# Fitting a Helix to a Greasy Groove with an Acidic Rim

Some protein surfaces ask two things of a binder at once. Here, aromatic and aliphatic side chains from strands and a helix form an oily patch, while aspartates and glutamates crowd its edges. A binder must cover the oily part without stranding polar groups and answer the negative charge without crowding its own positive side chains.

The target is a DUF6894 domain-containing protein from the Rhizobium/Agrobacterium group. The binder is an 85-residue minibinder. All structures and outcomes below are computational predictions, and only experiments could confirm them.

Target sequence: MSSFQFRFWDRDGAVATDEIYEFRDLFAAVDEAKLVLAEMVLDGIPAKSGDVMAVEVVNADGVIAAKVGLTLSVDYPSA

Starting binder sequence: NKLLNEEEVKKEIFSILEERAEKAKEAVKSGKKGRNQAILFMLYMEYKIAKIFKQNKMKSPELYKLVMKELKKYAKEIEEAEKKQ

Predicted starting complex, target first:
């Protein structure tokens, strides 16, 4: 089991939290970050192209071990 | 664009906590693992609480401590919901 913290990012900036979570490994923590990101998107889906939402997975050494993110892009093909 | 006062922020957060905790307990009843649902609930709610505090410029350490205590209580209930099946 390894310890991780999670940092949240949305269009309004960074949101850090204090809680520490135990997962079997980094891949398990990343899987959880994917699920949380999906919940964030459904709850406040950005409306504009270029908006970002992300969850950073921070290991026990304080290093960002993974970043799970989405960028909304809307492309209107021009003539 | 009106900021919520402390009692209104508390009421909003507790309402969301109850709704999300029930959703998580239902997922556990449907076969999802209690620990996984409890962690998902906690992570999501940590984000929501922080956003609501920031959006309303809420500067109440007492309210933060209270809502985090309630959050952890629900997380334990979600985790234990697996054992009651």
């Amino acid at each position: 089991m390894s310890s991780f913290q999670f940092r949240f990012w949305d269009r309004d900036g960074a949101v850090a939290t204090d809680e520490i979570y135990e997962f079997r490994d980094l891949f398990a923590a990343v899987d959880e970050a994917k699920l949380v990101l999906a919940e964030m998107v459904l709850d406040g889906i950005p409306a504009k192209s270029g908006d970002v939402m992300a969850v950073e997975v921070v290991n026990a050494d304080g290093v960002i071990a993974a970043k799970v993110g989405l960028t909304l892009s809307v492309d209107y093909p021009s003539a | 664009n009106k900021l919520l006062n402390e009692e209104e922020v508390k009421k909003e957060i507790f309402s969301i906590l109850e709704e999300r905790a029930e959703k998580a307990k239902e997922a556990v009843k449907s076969g999802k693992k209690g620990r996984n649902q409890a962690i998902l609930f906690m992570l999501y709610m940590e984000y929501k609480i922080a956003k609501i505090f920031k959006q309303n410029k809420m500067k109440s350490p007492e309210l933060y401590k209270l809502v985090m205590k309630e959050l952890k209580k629900y997380a334990k209930e979600i985790e234990e919901a697996e054992k009651k099946q």

The binder's second helix does most of the work. Its Leu43 packs among the target's Phe6, Phe8, Tyr21 and Val36, while Lys48 and Lys51 pair with target acids Asp43, Asp10 and Asp12. Helices 1 and 3 add charged contacts at the edges. Each step changes the template, meaning the best design so far; at first, that is the starting design.

## Step 1: R35I

The replacement R35I, in helix 2, performs level with the template in silico, so the template stays. Arg35's side chain hydrogen-bonds to the backbone of target Glu22. Ile35 gives that up and packs against target Leu35 instead. One plausible reading is that the new oily contact roughly offsets the lost polar one.

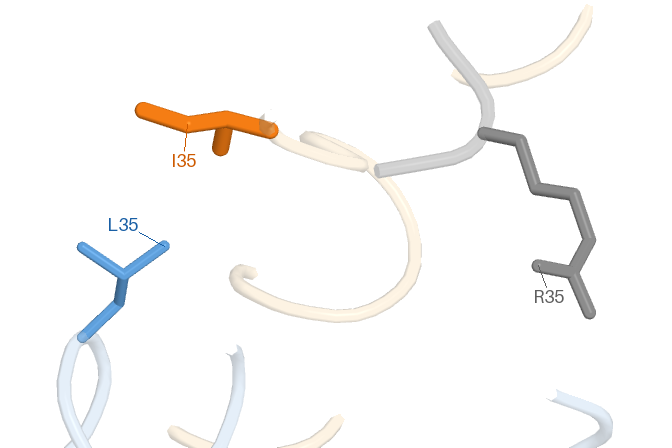
R35I in close-up, with the old side chain gray, the new one orange and the target's Leu35 blue. These views use one predicted model apiece and draw its polar contacts as dashes; only those that persist from model to model count as bonds in the text.

## Step 2: L43F

L43F, at the center of helix 2, underperforms the template in silico and is set aside. Leu43 already packs on target Phe6, Phe8, Tyr21 and Val36. Phe43 keeps these and adds Glu32 and Ala33, yet elsewhere the binder's Lys48 loses its salt bridge with target Asp43. The larger ring may fit this filled spot less comfortably, despite touching more.

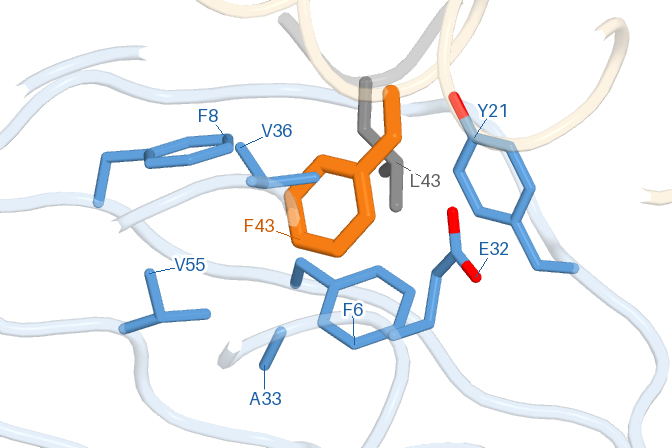
L43F in close-up, beside the target's Phe6, Phe8, Tyr21, Glu32, Ala33 and Val36.

## Step 3: I39K + M42W

I39K and M42W, both in helix 2, together neither gain nor lose against the template in silico, which is kept. Ile39 packs on target Tyr21, Phe23 and Glu32; Lys39 keeps only Phe23 and hydrogen-bonds to the backbone of Glu22. Met42 touches Glu19 and Tyr21, whereas Trp42 keeps Tyr21 alone. Gains and losses may cancel, but the pair cannot be separated.

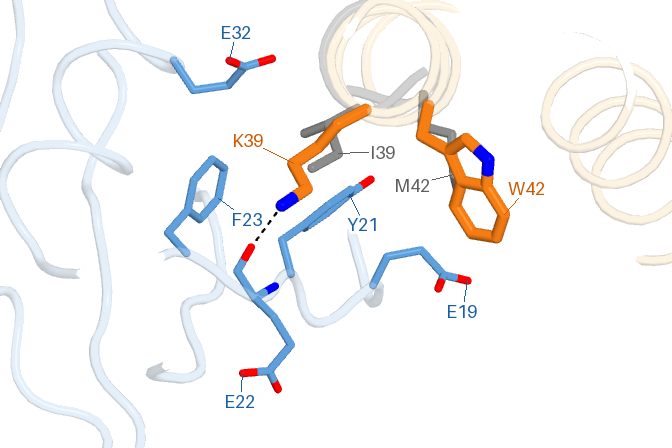
I39K and M42W in close-up, near the target's Glu19, Tyr21, Glu22, Phe23 and Glu32.

## Step 4: K72P

With K72P, in helix 3, the modelled result is a tie, and the template is unchanged. Lys72 forms a salt bridge with target Glu19; Pro72 has no lasting contact with the target. This suggests that the salt bridge, at the edge of the interface, contributes little to the predicted binding.

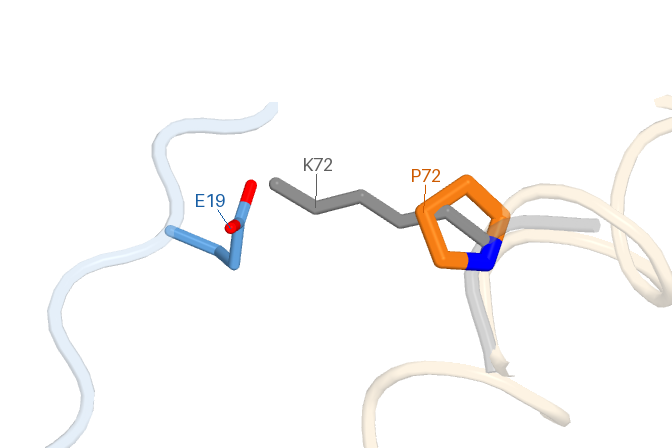
K72P in close-up, with the target's Glu19.

## Step 5: Y64F

Y64F, also in helix 3, makes no appreciable difference in silico, so Tyr64 remains. In the template, Tyr64 only grazes target Asp18, and Phe64 makes no stable contact at all. Removing a hydroxyl that was doing little would be expected to change little.

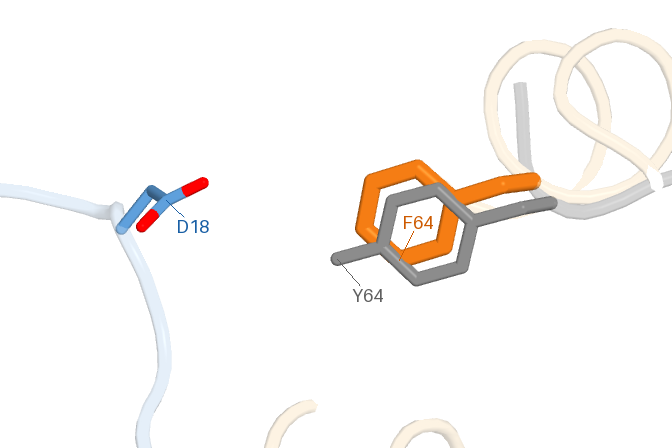
Y64F in close-up, with the target's Asp18.

## Step 6: Y44F

Y44F, in helix 2, outperforms the template in silico and is carried forward. Tyr44 packs on target Glu39 and Asp43 and hydrogen-bonds to Asp43. Phe44 loses that hydrogen bond but still packs on both acids and now reaches Met40. A likely reason is that the less polar ring suits Met40 better, by enough to repay the lost bond.

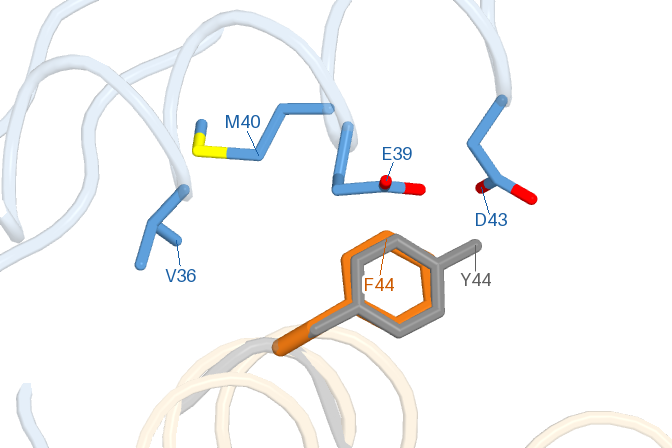
Y44F in close-up, among the target's Val36, Glu39, Met40 and Asp43.

## Step 7: E46F

E46F, in helix 2, comes out even with the Phe44 template in silico and is not adopted. Glu46 packs on target Thr17 and Glu19 and hydrogen-bonds to Tyr21, though its negative charge lies close to that of Glu19. Phe46 packs on Val15, Ala16 and Thr17. Relief from like charge and new oily contact may balance the lost hydrogen bond.

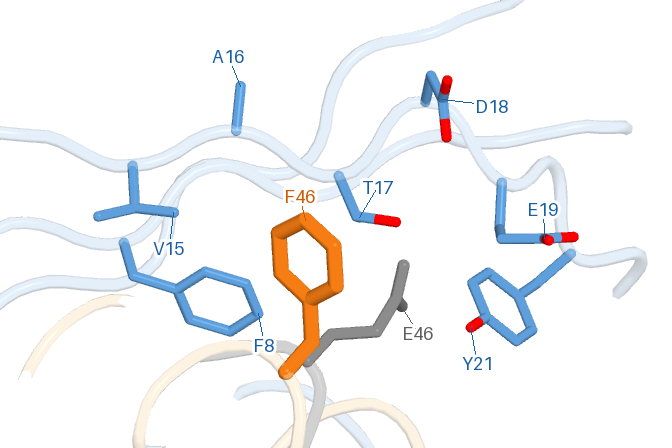
E46F in close-up, near the target's Val15, Ala16, Thr17, Glu19 and Tyr21.

## Step 8: M42R + F44P

The pair M42R and F44P, both in helix 2, underperforms the template in silico, and neither is kept. Met42 packs on target Tyr21; Arg42 turns to Glu19, packing on it and forming a salt bridge. Phe44 covers Glu39, Met40 and Asp43, while Pro44 touches only Val36 and Glu39. Proline generally disfavors the middle of a helix, which may outweigh the new salt bridge, but the two effects cannot be told apart.

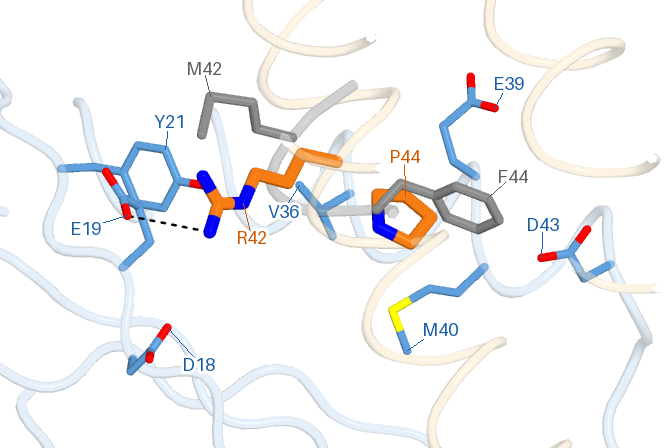
M42R and F44P in close-up, with the target's Glu19, Tyr21, Val36, Glu39, Met40 and Asp43.

## Step 9: L40T + I49K

Together, L40T and I49K, in helix 2, outperform the template in silico, and both join Phe44 in the new template. Leu40 packs on target Leu35, Val36 and Glu39, with its backbone hydrogen-bonded to Glu32. Thr40 gives up the packing, keeps the backbone bond and adds a second hydrogen bond to Glu32. Ile49 has no steady target contact, whereas Lys49 forms a salt bridge with Asp18. Both new side chains offer polar partners to acids, a plausible source of the gain, though their shares are unknown.

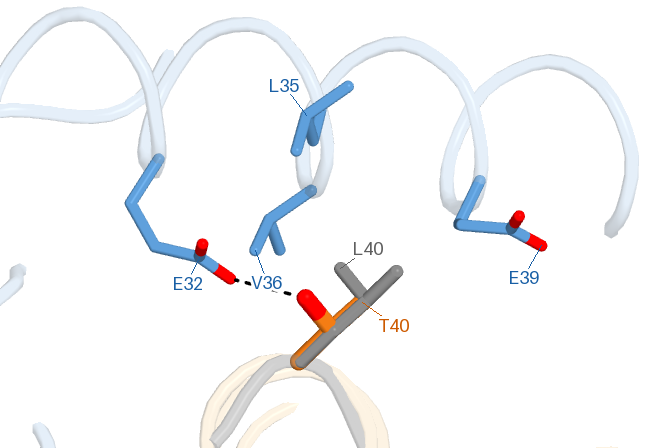
L40T in close-up, beside the target's Glu32, Leu35, Val36 and Glu39.

## Step 10: Y64K

Y64K, in helix 3, outperforms the template in silico and is carried forward with F44, T40 and K49. In this template, Tyr64 packs on target Asp18 and hydrogen-bonds to it. Lys64 still packs there but replaces the hydrogen bond with a salt bridge. Opposite charge probably suits this acid better than a neutral hydroxyl.

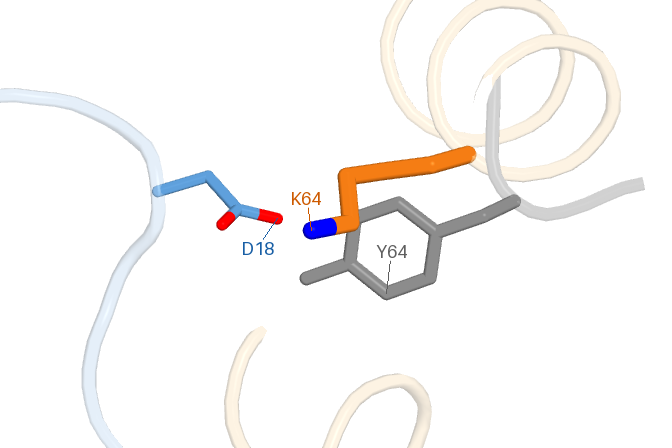
Y64K in close-up, with the target's Asp18.

## Step 11: A50G + K72R

A50G, in helix 2, and K72R, in helix 3, jointly hold level with the template in silico; it stays as it was. Ala50 packs on target Val15, while Gly50 scarcely reaches it. Lys72 packs on Glu19 and pairs with its charge, and Arg72 retains the salt bridge. Keeping that charge pairing may help explain the small net effect, but the pair does not show what either replacement does alone.

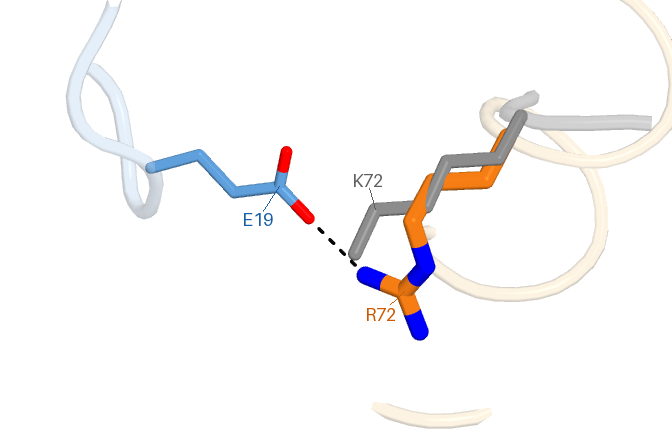
K72R in close-up, with the target's Glu19.

## Step 12: R20Y + E46Y

R20Y, in helix 1, and E46Y, in helix 2, together underperform the template in silico by a wide margin, and both are dropped. Arg20 forms a salt bridge with target Glu39. Glu46 packs on Thr17 and Tyr21, hydrogen-bonds to Tyr21 and reaches the backbone of Asp18 and Glu19. For the double variant, the model does not settle on a reliable placement, so its new contacts cannot be read. Losing two charged side chains may contribute, but neither can be singled out.

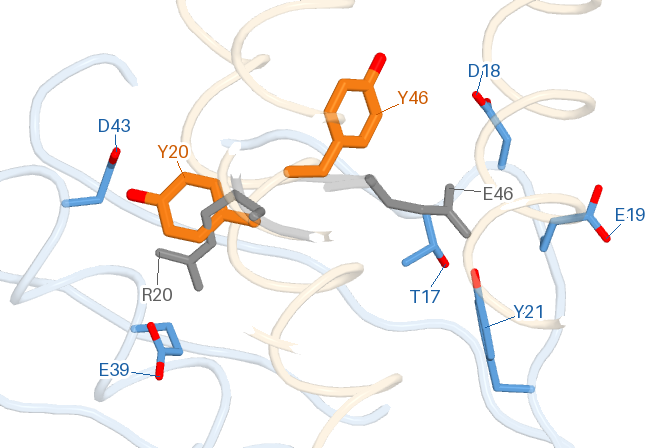
R20Y and E46Y laid onto the earlier design's pose, near the target's Thr17, Asp18, Glu19, Tyr21, Glu39 and Asp43.

## Step 13: E46R

E46R, in helix 2, underperforms the template in silico, so Glu46 stays. Glu46 makes the hydrogen bonds described in the previous step, despite sitting near the like charge of target Asp18. Arg46 forms salt bridges with Asp18 and Glu19, but the binder's Lys49 and Lys64 both lose theirs with Asp18. A third positive side chain probably competes with the two lysines for the same acid.

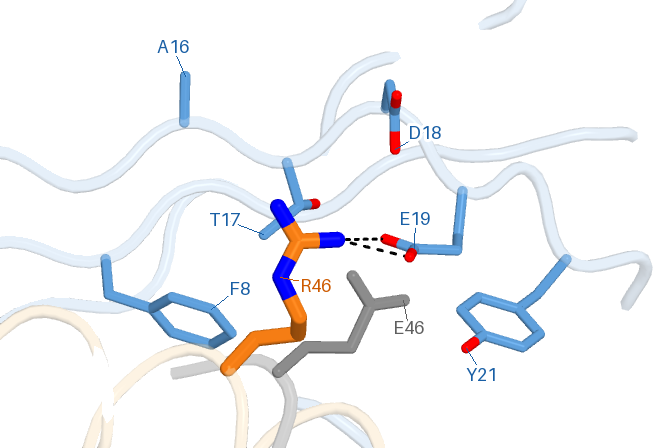
E46R in close-up, with the target's Thr17, Asp18, Glu19 and Tyr21.

## Step 14: I39V + M42H

I39V and M42H, both in helix 2, underperform the template in silico as a pair and are not kept. Val39 packs on target Phe23 and Glu32, just as Ile39 does. His42 still packs on Tyr21, as Met42 does, and adds a hydrogen bond to it. These contacts do not explain the weaker prediction, nor does the pair show which replacement is responsible.

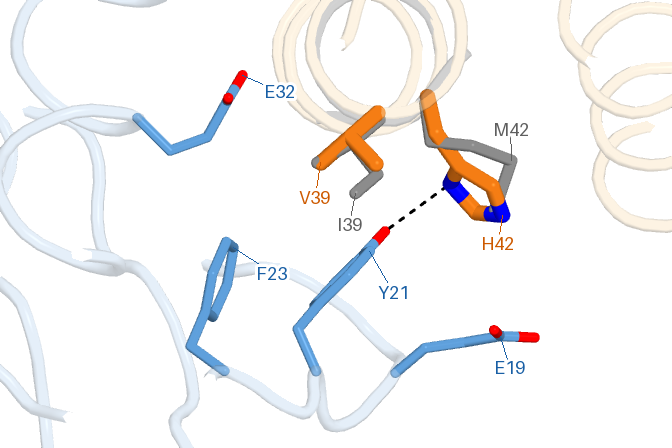
I39V and M42H in close-up, with the target's Tyr21, Phe23 and Glu32.

## Step 15: K72R

K72R, in helix 3, ties with the template in silico when made alone, and Lys72 is retained. Lys72 packs on target Glu19 and forms a salt bridge with it; Arg72 keeps the salt bridge without the packing. Since both side chains carry a positive charge, a similar result is unsurprising.

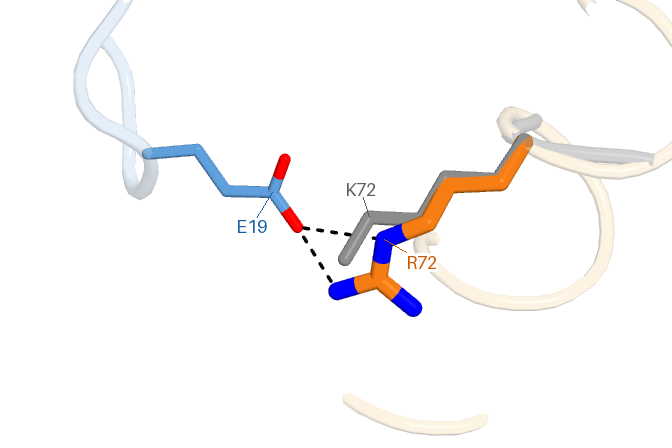
K72R alone in close-up, with the target's Glu19.

## Step 16: K54E

K54E, toward the end of helix 2, underperforms the template in silico and is rejected. Lys54's side chain hydrogen-bonds to the backbone of target Asp12 and Ala14. Glu54 loses both bonds and only brushes Asp12 and Val15. Placing a negative charge beside an acidic loop is probably unfavorable too.

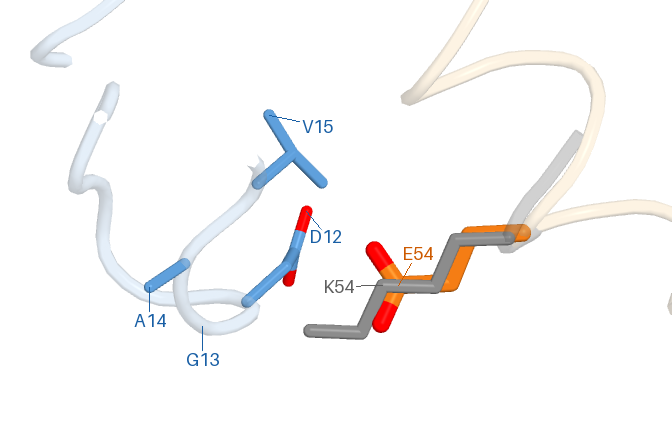
K54E in close-up, near the target's Asp12, Gly13, Ala14 and Val15.

## The best design

The best design is the template from step 10, carrying L40T, Y44F, I49K and Y64K. It outperforms the starting design in silico by a large margin.

Final binder sequence: NKLLNEEEVKKEIFSILEERAEKAKEAVKSGKKGRNQAITFMLFMEYKKAKIFKQNKMKSPELKKLVMKELKKYAKEIEEAEKKQ

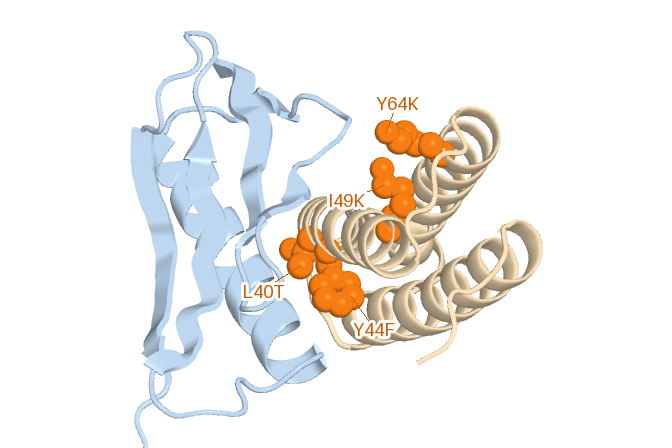
The whole complex, with the target pale blue, the binder pale orange and the side chains that differ from the start shown as orange spheres.

## What this target wants from a binder

The predictions favor a central helix that is oily where it meets the groove and positively charged where it meets the rim. At position 43, leucine is preferred to the bulkier phenylalanine. At 44, phenylalanine is preferred to tyrosine; proline there also fared poorly, but only alongside M42R.

Around target Asp18, the predictions favor lysine at 64 and, less certainly, at 49, because I49K was tested only with L40T. The same doubt covers threonine at 40, which meets Glu32. Lysine at 54 is favored over glutamate near the Asp12 loop. Tyr47, Lys48 and Lys51 also make contacts in the final model, but no step tested them.

More positive charge is not always better. At 46, arginine fared worse than glutamate once lysines held Asp18, although phenylalanine had tied with glutamate in an earlier template. At 72, lysine and arginine are interchangeable, and even proline tied early on, so that edge seems forgiving. Positions 39 and 42 were changed only in combinations, leaving their individual preferences open.

What the predictions advise against is extra bulk at 43, negative charge at 54 and crowding positive side chains around one acid. Nor should contacts simply be counted: L43F gained several and still fared worse.